The target was the protein component of ribonuclease P from a Chloroflexota bacterium: MASNAPKYFANRRERTPFRSTGRTPFRSTKLCSVKRTWRLKKQADVQRVWQEGRAFAHPLVILRVRANGLAQSRAAVVAGKKLGNAVARNRAKRRLREALRPHFPQLPPGQDLVLIARNNVNNVPFAELTAAVQQVLTRAQLLES

The starting design was a 72-residue helical minibinder: QESFEDLFWRIYRRLWLRLRKVASEELLEEFAEAYAEVIQRARDDSPRERRLIREFRRKYREILERARRERQ

A model of the two together, with the target as the first chain:
Amino acid sequence: MASNAPKYFANRRERTPFRSTGRTPFRSTKLCSVKRTWRLKKQADVQRVWQEGRAFAHPLVILRVRANGLAQSRAAVVAGKKLGNAVARNRAKRRLREALRPHFPQLPPGQDLVLIARNNVNNVPFAELTAAVQQVLTRAQLLES
Amino acid sequence: QESFEDLFWRIYRRLWLRLRKVASEELLEEFAEAYAEVIQRARDDSPRERRLIREFRRKYREILERARRERQ
Repeated sequence: MASNAPKYFANRRERTPFRSTGRTPFRSTKLCSVKRTWRLKKQADVQRVWQEGRAFAHPLVILRVRANGLAQSRAAVVAGKKLGNAVARNRAKRRLREALRPHFPQLPPGQDLVLIARNNVNNVPFAELTAAVQQVLTRAQLLES
Repeated sequence: QESFEDLFWRIYRRLWLRLRKVASEELLEEFAEAYAEVIQRARDDSPRERRLIREFRRKYREILERARRERQ
């Protein structure tokens, strides 16, 4: 630590100051890319979305959405035990996050999303899952067209 | 059954989509902070929903003008 100022990033969870460093057009500011987590982590916040959020259903996925009062959107994915063991549930969660990731920069900030995997989600090609996620986001008016 | 938050989401979404075509990431973040502030104030039982919308539209116009100057 050669700096005169001590590092007090003590953090709230991820020690990410909430400041964009402007453009990260290339990766020259990978620090900003690393901090861009959009995960909704607190169980109380997830429960609030379940209880108060608007719901949009598709045979593969259910989306619930609620304003969060923050300048940032966040998302959680949920996979129930009927999908299978922990490996199957974690695979479903990863596939849903990957399907959501391309849209997240385009969503207006300020919403908490919960995506719920339905039982058949691991049995379809990824393109079909991506289409399902896009459909519920569009019906929720989170995507442009 | 439409709450203030549902109505305000429709206003915000429309303005956000227009603003993102012309504003820098920093200005978009400022607009998102303004939206978040209105949601927090409405949840603190503010009785002045119409005033909140007017203030938000004024903030939008200010940010839009700054965005236009940045593009020049």

The site consisted mostly of target loops. The binder's first helix laid Trp9, Tyr12 and Trp16 around target Pro108 and Pro109, while its Arg13 and Leu17 reached the target's C-terminal stretch, Gln141 to Glu144. The second helix ran along target Ala67 to Ala71. All structures and outcomes described here were predicted by computation and assessed at the interface, not measured.

## Step 1: positions 9, 20 and 39

With p.Trp9Ile/p.Arg20Gln/p.Ile39Leu, predicted affinity fell below that of the starting design. Binder Trp9 had rested against target Pro108, Gln111 and Leu142, whereas the smaller isoleucine met only Ala67. In a shifted pose, binder Leu39 lacked the old contact with target Ala67, and binder Arg13 traded its backbone hydrogen bonds for other contacts. Binder Gln20 gained a bond to the target's Gln106 backbone. Losing the aromatic ring may have mattered, but no edit was isolated.

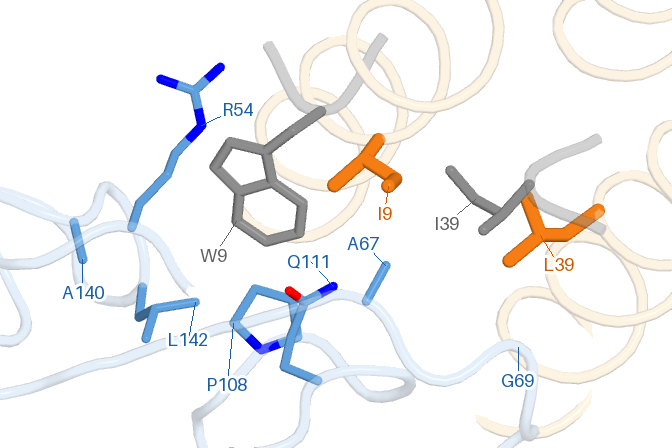
Edits p.Trp9Ile/p.Ile39Leu near target Ala67, Pro108 and Leu142, with old side chains gray, new ones orange and target residues blue. Here and below, any dashes link polar atoms that lie close in one sampled model; some don't hold up in repeat predictions, and the text doesn't count them.

## Step 2: position 13

The edit p.Arg13Tyr made the modelled interaction far weaker. Binder Arg13 had hydrogen-bonded to the backbone of target Gln141 and Leu143, and the variant could not be placed reliably. Arginine can donate to several carbonyls at once, a role that a single tyrosine hydroxyl probably could not fill.

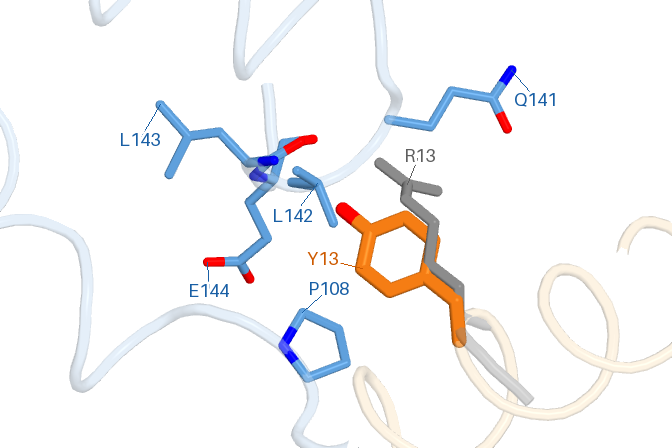
Edit p.Arg13Tyr, laid onto the earlier pose beside target Gln141 and Leu143.

## Step 3: position 40

Predicted affinity rose with p.Gln40Arg, and this variant became the current lead. Like the glutamine, binder Arg40 touched target Gly69 and hydrogen-bonded to its backbone, so the local contacts did not explain the gain. Elsewhere, binder Arg20 acquired a hydrogen bond to target Gln106.

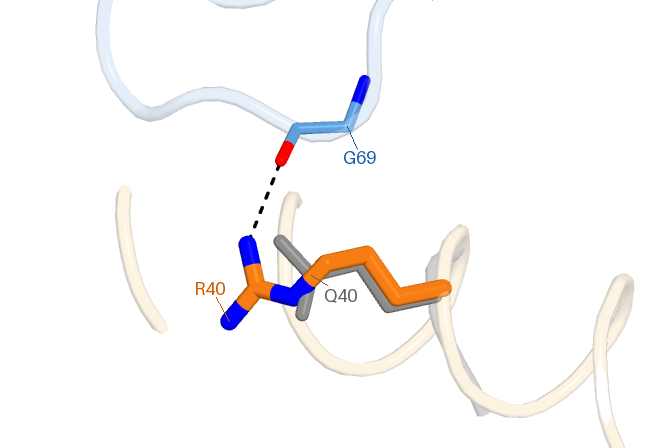
Edit p.Gln40Arg beside target Gly69.

## Step 4: position 40

The p.Arg40Tyr variant scored far below the current lead. No dependable pose emerged. A rigid ring may have been unable to reach the backbone of target Gly69 as flexible glutamine and arginine had.

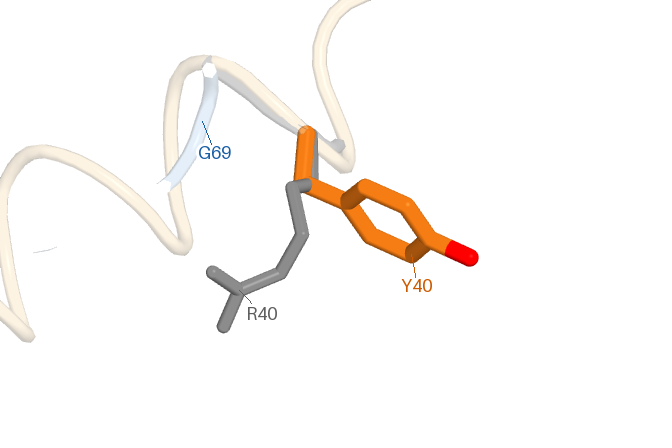
Edit p.Arg40Tyr, superimposed on the earlier pose near target Gly69.

## Step 5: position 9

With p.Trp9Phe, the design was predicted to bind more tightly, and the edit was kept. Binder Phe9 retained the contacts with target Pro108, Gln111 and Leu142 and added Arg54 and Gln141. The smaller ring perhaps fitted more comfortably while still offering a flat, nonpolar face to proline and leucine.

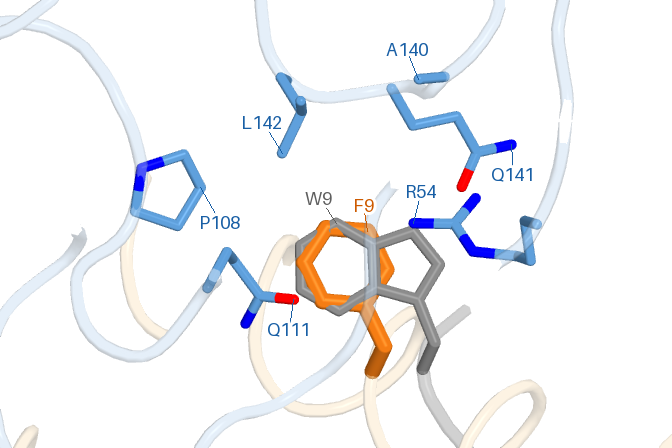
Edit p.Trp9Phe among target Arg54, Pro108, Gln111, Gln141 and Leu142.

## Step 6: positions 6, 35 and 39

Computed binding went down sharply with p.Asp6Lys/p.Tyr35Lys/p.Ile39Phe. In the current lead, binder Asp6 formed a salt bridge with target Arg54, binder Tyr35 hydrogen-bonded to target Gln111, and binder Ile39 lay against target Ala67 and Gly69. Lysine facing arginine could have turned attraction into repulsion, but with three edits and an uncertain pose, the cause stayed open.

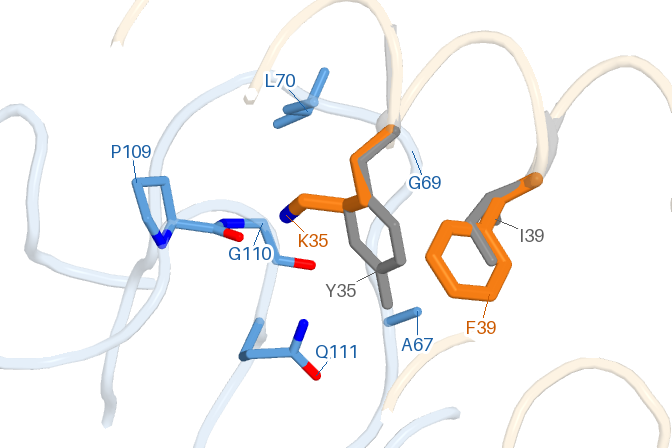
Edits p.Tyr35Lys/p.Ile39Phe, laid onto the earlier pose near target Ala67, Gly69 and Gln111.

## Step 7: positions 17, 21 and 44

The modelled interaction got stronger with p.Leu17Phe/p.Lys21Arg/p.Asp44Gly, and all three edits were carried forward. Binder Leu17 had touched only target Glu144, while phenylalanine also reached Pro108 and Leu143. Binder Arg21 formed a salt bridge with target Glu144, where lysine had found no steady partner. Position 44 made no lasting contact before or after.

As the pose shifted, binder Arg13 gained a bond to the target's Leu143 backbone, and binder Trp16 left target Leu107. Binder Arg43 lost its bond to target Ala67 but also escaped the like charge of target Arg66. Broader nonpolar contact and better charge pairing may both have helped.

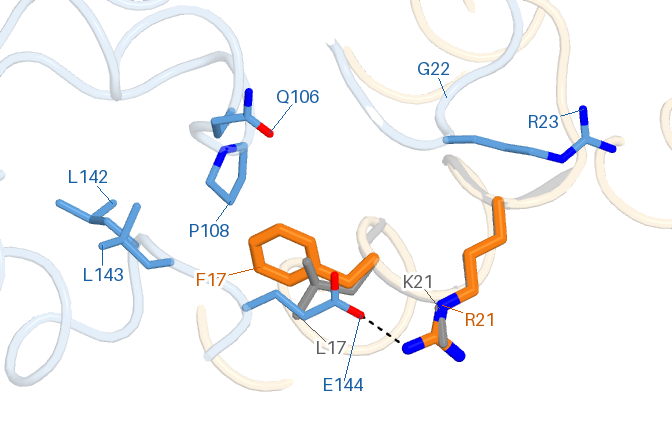
Edits p.Leu17Phe/p.Lys21Arg near target Pro108, Leu143 and Glu144, with the old binder laid onto the new pose.

## Step 8: position 71

Predicted affinity was essentially unchanged by p.Arg71Asp, which was not kept. Neither residue at this position in the binder's third helix steadily touched the target, which likely explains why reversing the charge was tolerated.

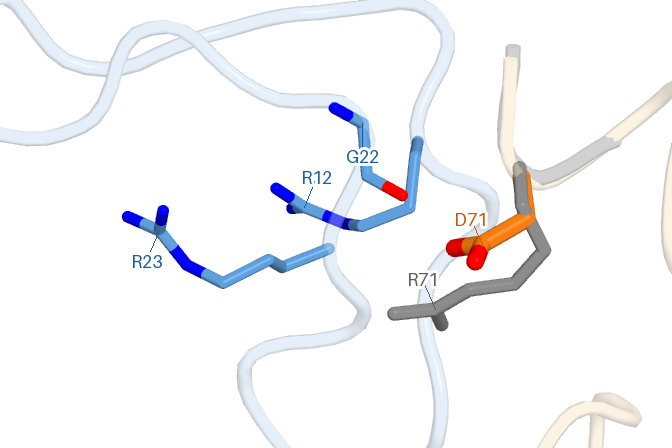
Edit p.Arg71Asp with target Arg12, Gly22 and Arg23, the old binder overlaid on the new pose.

## Step 9: position 40

Tried on the newer lead, p.Arg40Tyr was predicted to bind more weakly. The pose moved, and binder Tyr40 kept neither the packing nor the backbone hydrogen bond with target Gly69. This supported the inference from step 4 that tyrosine suited this loop poorly.

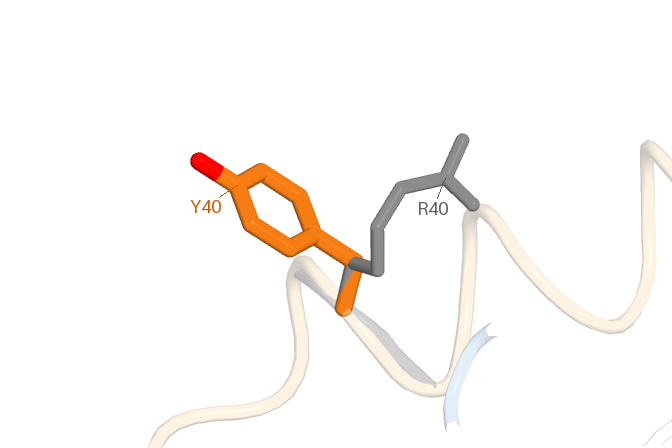
Edit p.Arg40Tyr, with the old binder laid onto the new pose and no target residue near enough to draw.

## Step 10: position 39

The p.Ile39Val variant scored about level with the current lead, which stayed in place. Binder Val39 still met target Ala67 and Gly69, suggesting that isoleucine's extra carbon added little.

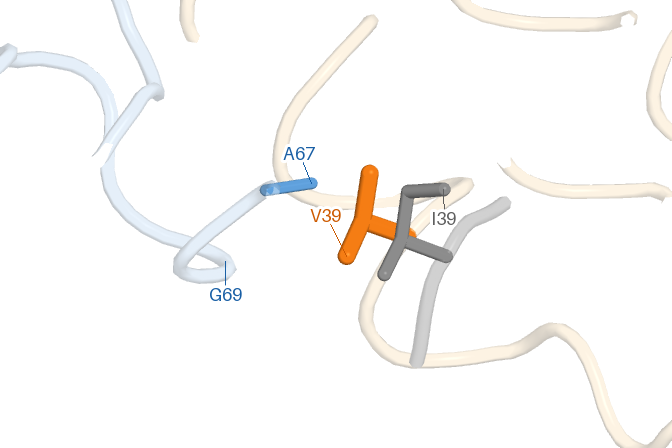
Edit p.Ile39Val against target Ala67 and Gly69.

## Step 11: position 12

Computed binding held roughly steady with p.Tyr12Val, and the edit was not adopted. Binder Tyr12 had covered target Pro108 and Pro109 and bonded to the latter's backbone; valine did neither. In the altered pose, binder Ala36 lost target Gly69, but binder Trp16 settled against target Leu107 and hydrogen-bonded to the backbone there and at Gln106. Those gains may have offset the losses.

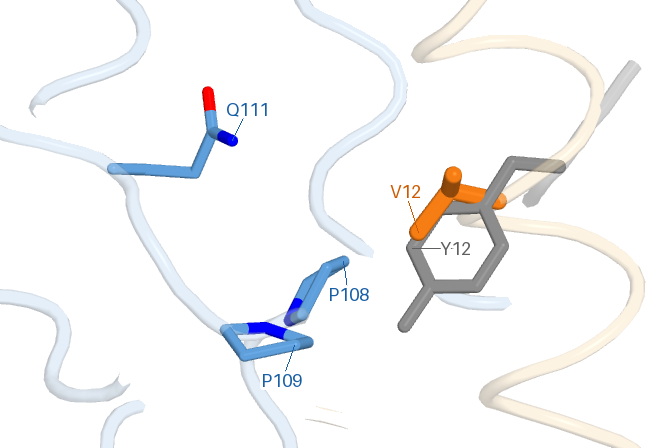
Edit p.Tyr12Val near target Pro108, Pro109 and Gln111.

## Step 12: positions 13, 36 and 39

Predicted affinity fell steeply with p.Arg13Gly/p.Ala36Gly/p.Ile39Tyr. The binder shifted, its Gly13 lacked the bonds to target Gln141 and Leu143, and its Gly36 only grazed target Gly69 and Leu70. Binder Tyr39 added a contact with target Asn68. Glycine both removes a side chain and tends to destabilize helices, so either glycine could have contributed, as could the tyrosine's bulk.

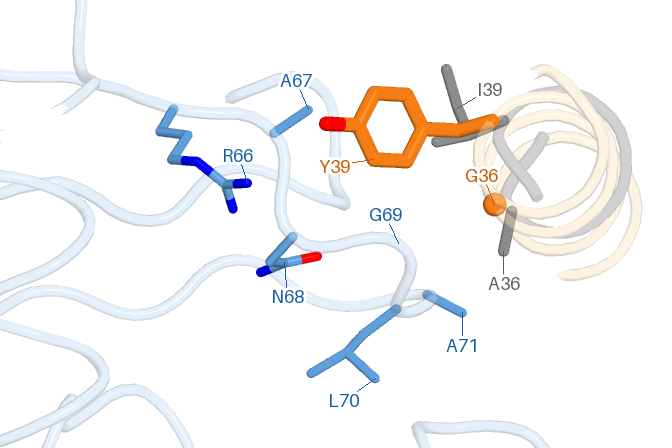
Edits p.Ala36Gly/p.Ile39Tyr along target Arg66 to Ala71.

## Step 13: position 22

The edit p.Val22Ile left the modelled interaction much as it was and was set aside. Neither side chain made a persistent contact with the target.

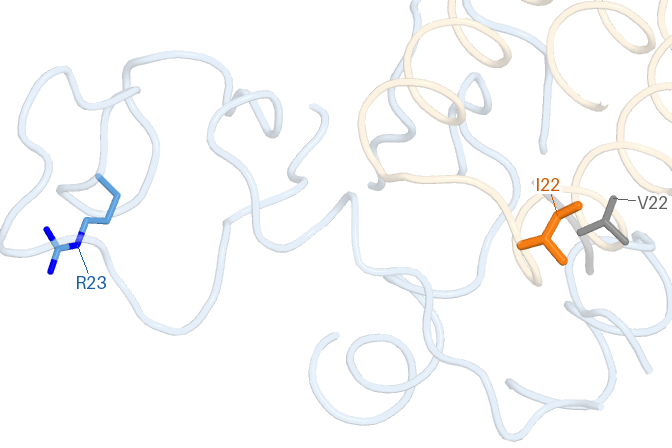
Edit p.Val22Ile with target Arg23.

## Step 14: position 16

With p.Trp16Phe, the design was predicted to bind about as tightly as before, so tryptophan stayed. Both rings lay against target Pro108 and Pro109, suggesting that either aromatic face sufficed. Binder Arg20 also gained a salt bridge to target Glu144, without a clear net benefit.

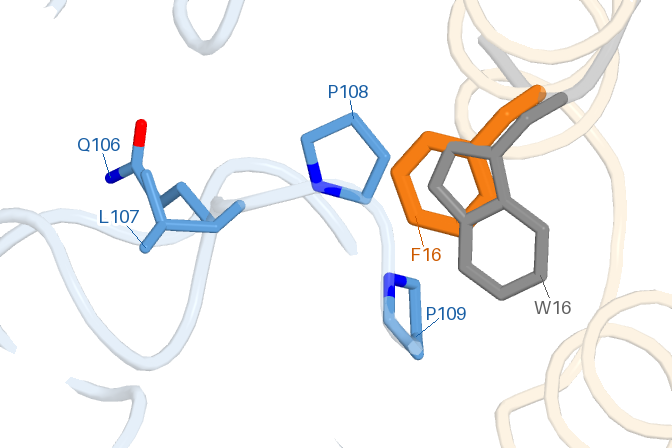
Edit p.Trp16Phe beside target Gln106 to Pro109.

## Step 15: positions 6, 9 and 17

The combination p.Asp6Glu/p.Phe9Trp/p.Phe17Leu scored below the current lead. Binder Glu6 preserved the salt bridge to target Arg54, and binder Trp9 kept its neighbors while adding a bond to the target's Gln141 backbone. However, binder Leu17 did not reach target Pro108 or Leu143, and binder Arg21 lost its bridge to target Glu144. The contacts pointed toward position 17, although step 5 suggested that tryptophan at position 9 could also have carried a cost.

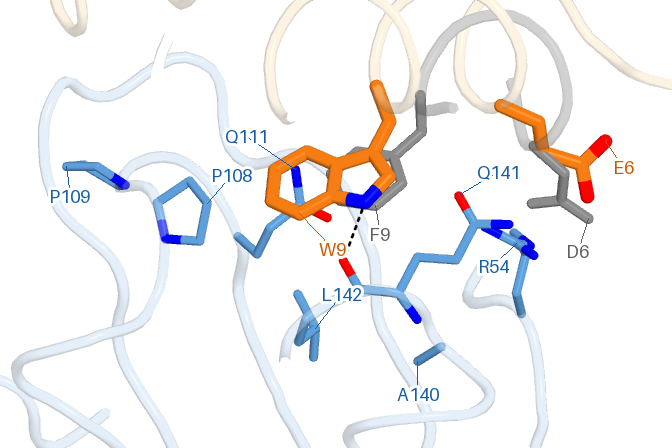
Edits p.Asp6Glu/p.Phe9Trp near target Arg54, Pro108 and Gln141.

## Step 16: position 24

Computed binding hardly moved with p.Ser24Asp, and serine was retained. This binder loop position had no stable target partner, with or without the charge.

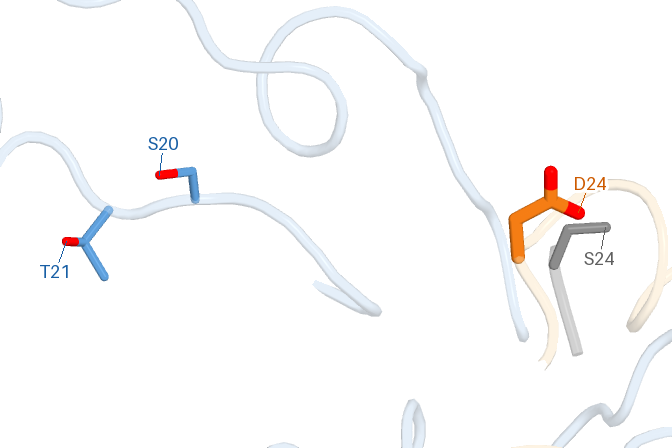
Edit p.Ser24Asp with target Ser20 and Thr21.

## Step 17: position 21

After p.Arg21Tyr, predicted affinity was about the same, and the current lead stood. Binder Tyr21 replaced the salt bridge to target Glu144 with a hydrogen bond and packing against that residue, apparently an even exchange.

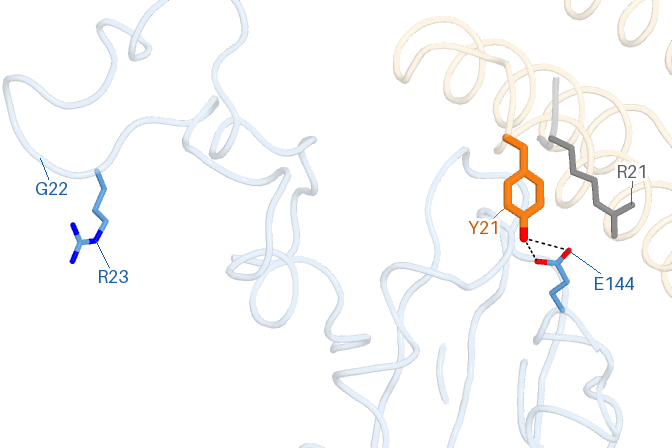
Edit p.Arg21Tyr near target Gly22, Arg23 and Glu144.

## Step 18: positions 9, 24 and 40

The modelled interaction became much weaker with p.Phe9Leu/p.Ser24Thr/p.Arg40Val. The variant's placement was too uncertain to read contacts from. The edits removed both the ring that met target Pro108 and Leu142 and the side chain that bonded to target Gly69. These seemed likelier causes than the change in the binder's loop, though none was tested alone.

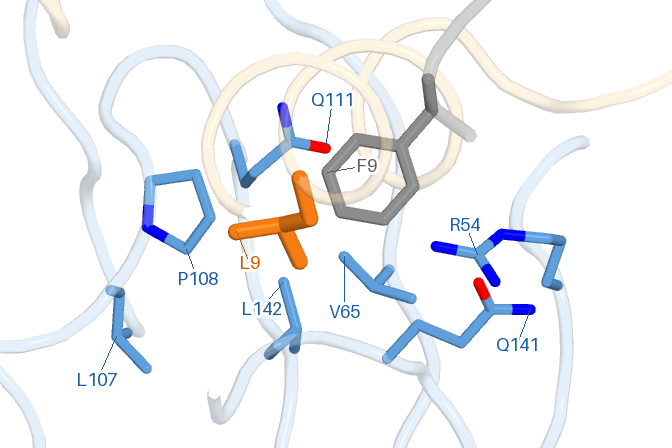
Edit p.Phe9Leu, laid onto the earlier pose among target Pro108, Gln111, Gln141 and Leu142.

## The final design and what the target favors

The best design came from step 7 and carried p.Trp9Phe/p.Leu17Phe/p.Lys21Arg/p.Gln40Arg/p.Asp44Gly. It scored far above the start, and its interface was predicted with confidence.

Its sequence was: QESFEDLFFRIYRRLWFRLRRVASEELLEEFAEAYAEVIRRARGDSPRERRLIREFRRKYREILERARRERQ

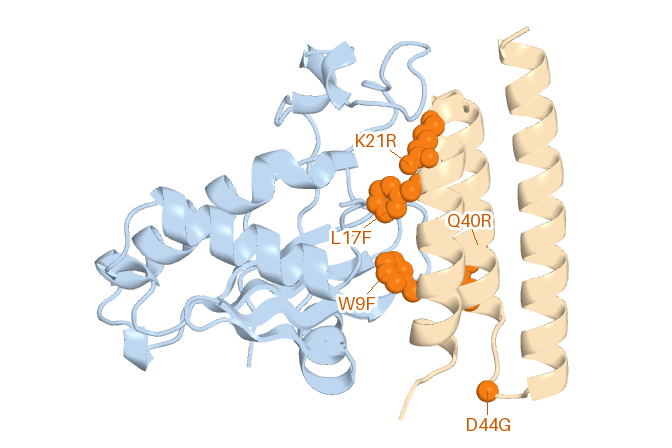
The final complex, with the target pale blue, the binder pale orange and side chains that differ from the start as orange spheres.

On the binder's first helix, the predictions favored aromatic rings around target Pro108. Phenylalanine did best at position 9, either phenylalanine or tryptophan served at 16, and phenylalanine looked useful at 17, though it was only changed alongside other edits. Binder Tyr12 proved replaceable by valine. Around this nonpolar patch, the favored designs had an acid at 6 facing target Arg54, arginine at 13 for the backbone of target Gln141 and Leu143, and arginine or tyrosine at 21 for target Glu144.

On the second helix, the predictions favored arginine at 40 for the backbone of target Gly69, and isoleucine or valine at 39. The best design also kept binder Ala36 against that loop and binder Tyr35 bonded to target Gln111. Single edits at binder positions 22, 24 and 71 made little difference. The predictions argued against tyrosine at 13 or 40 and, less directly because the edits were combined, against aliphatic residues at 9, lysine at 6 or 35, glycine at 13 or 36, and aromatic rings at 39.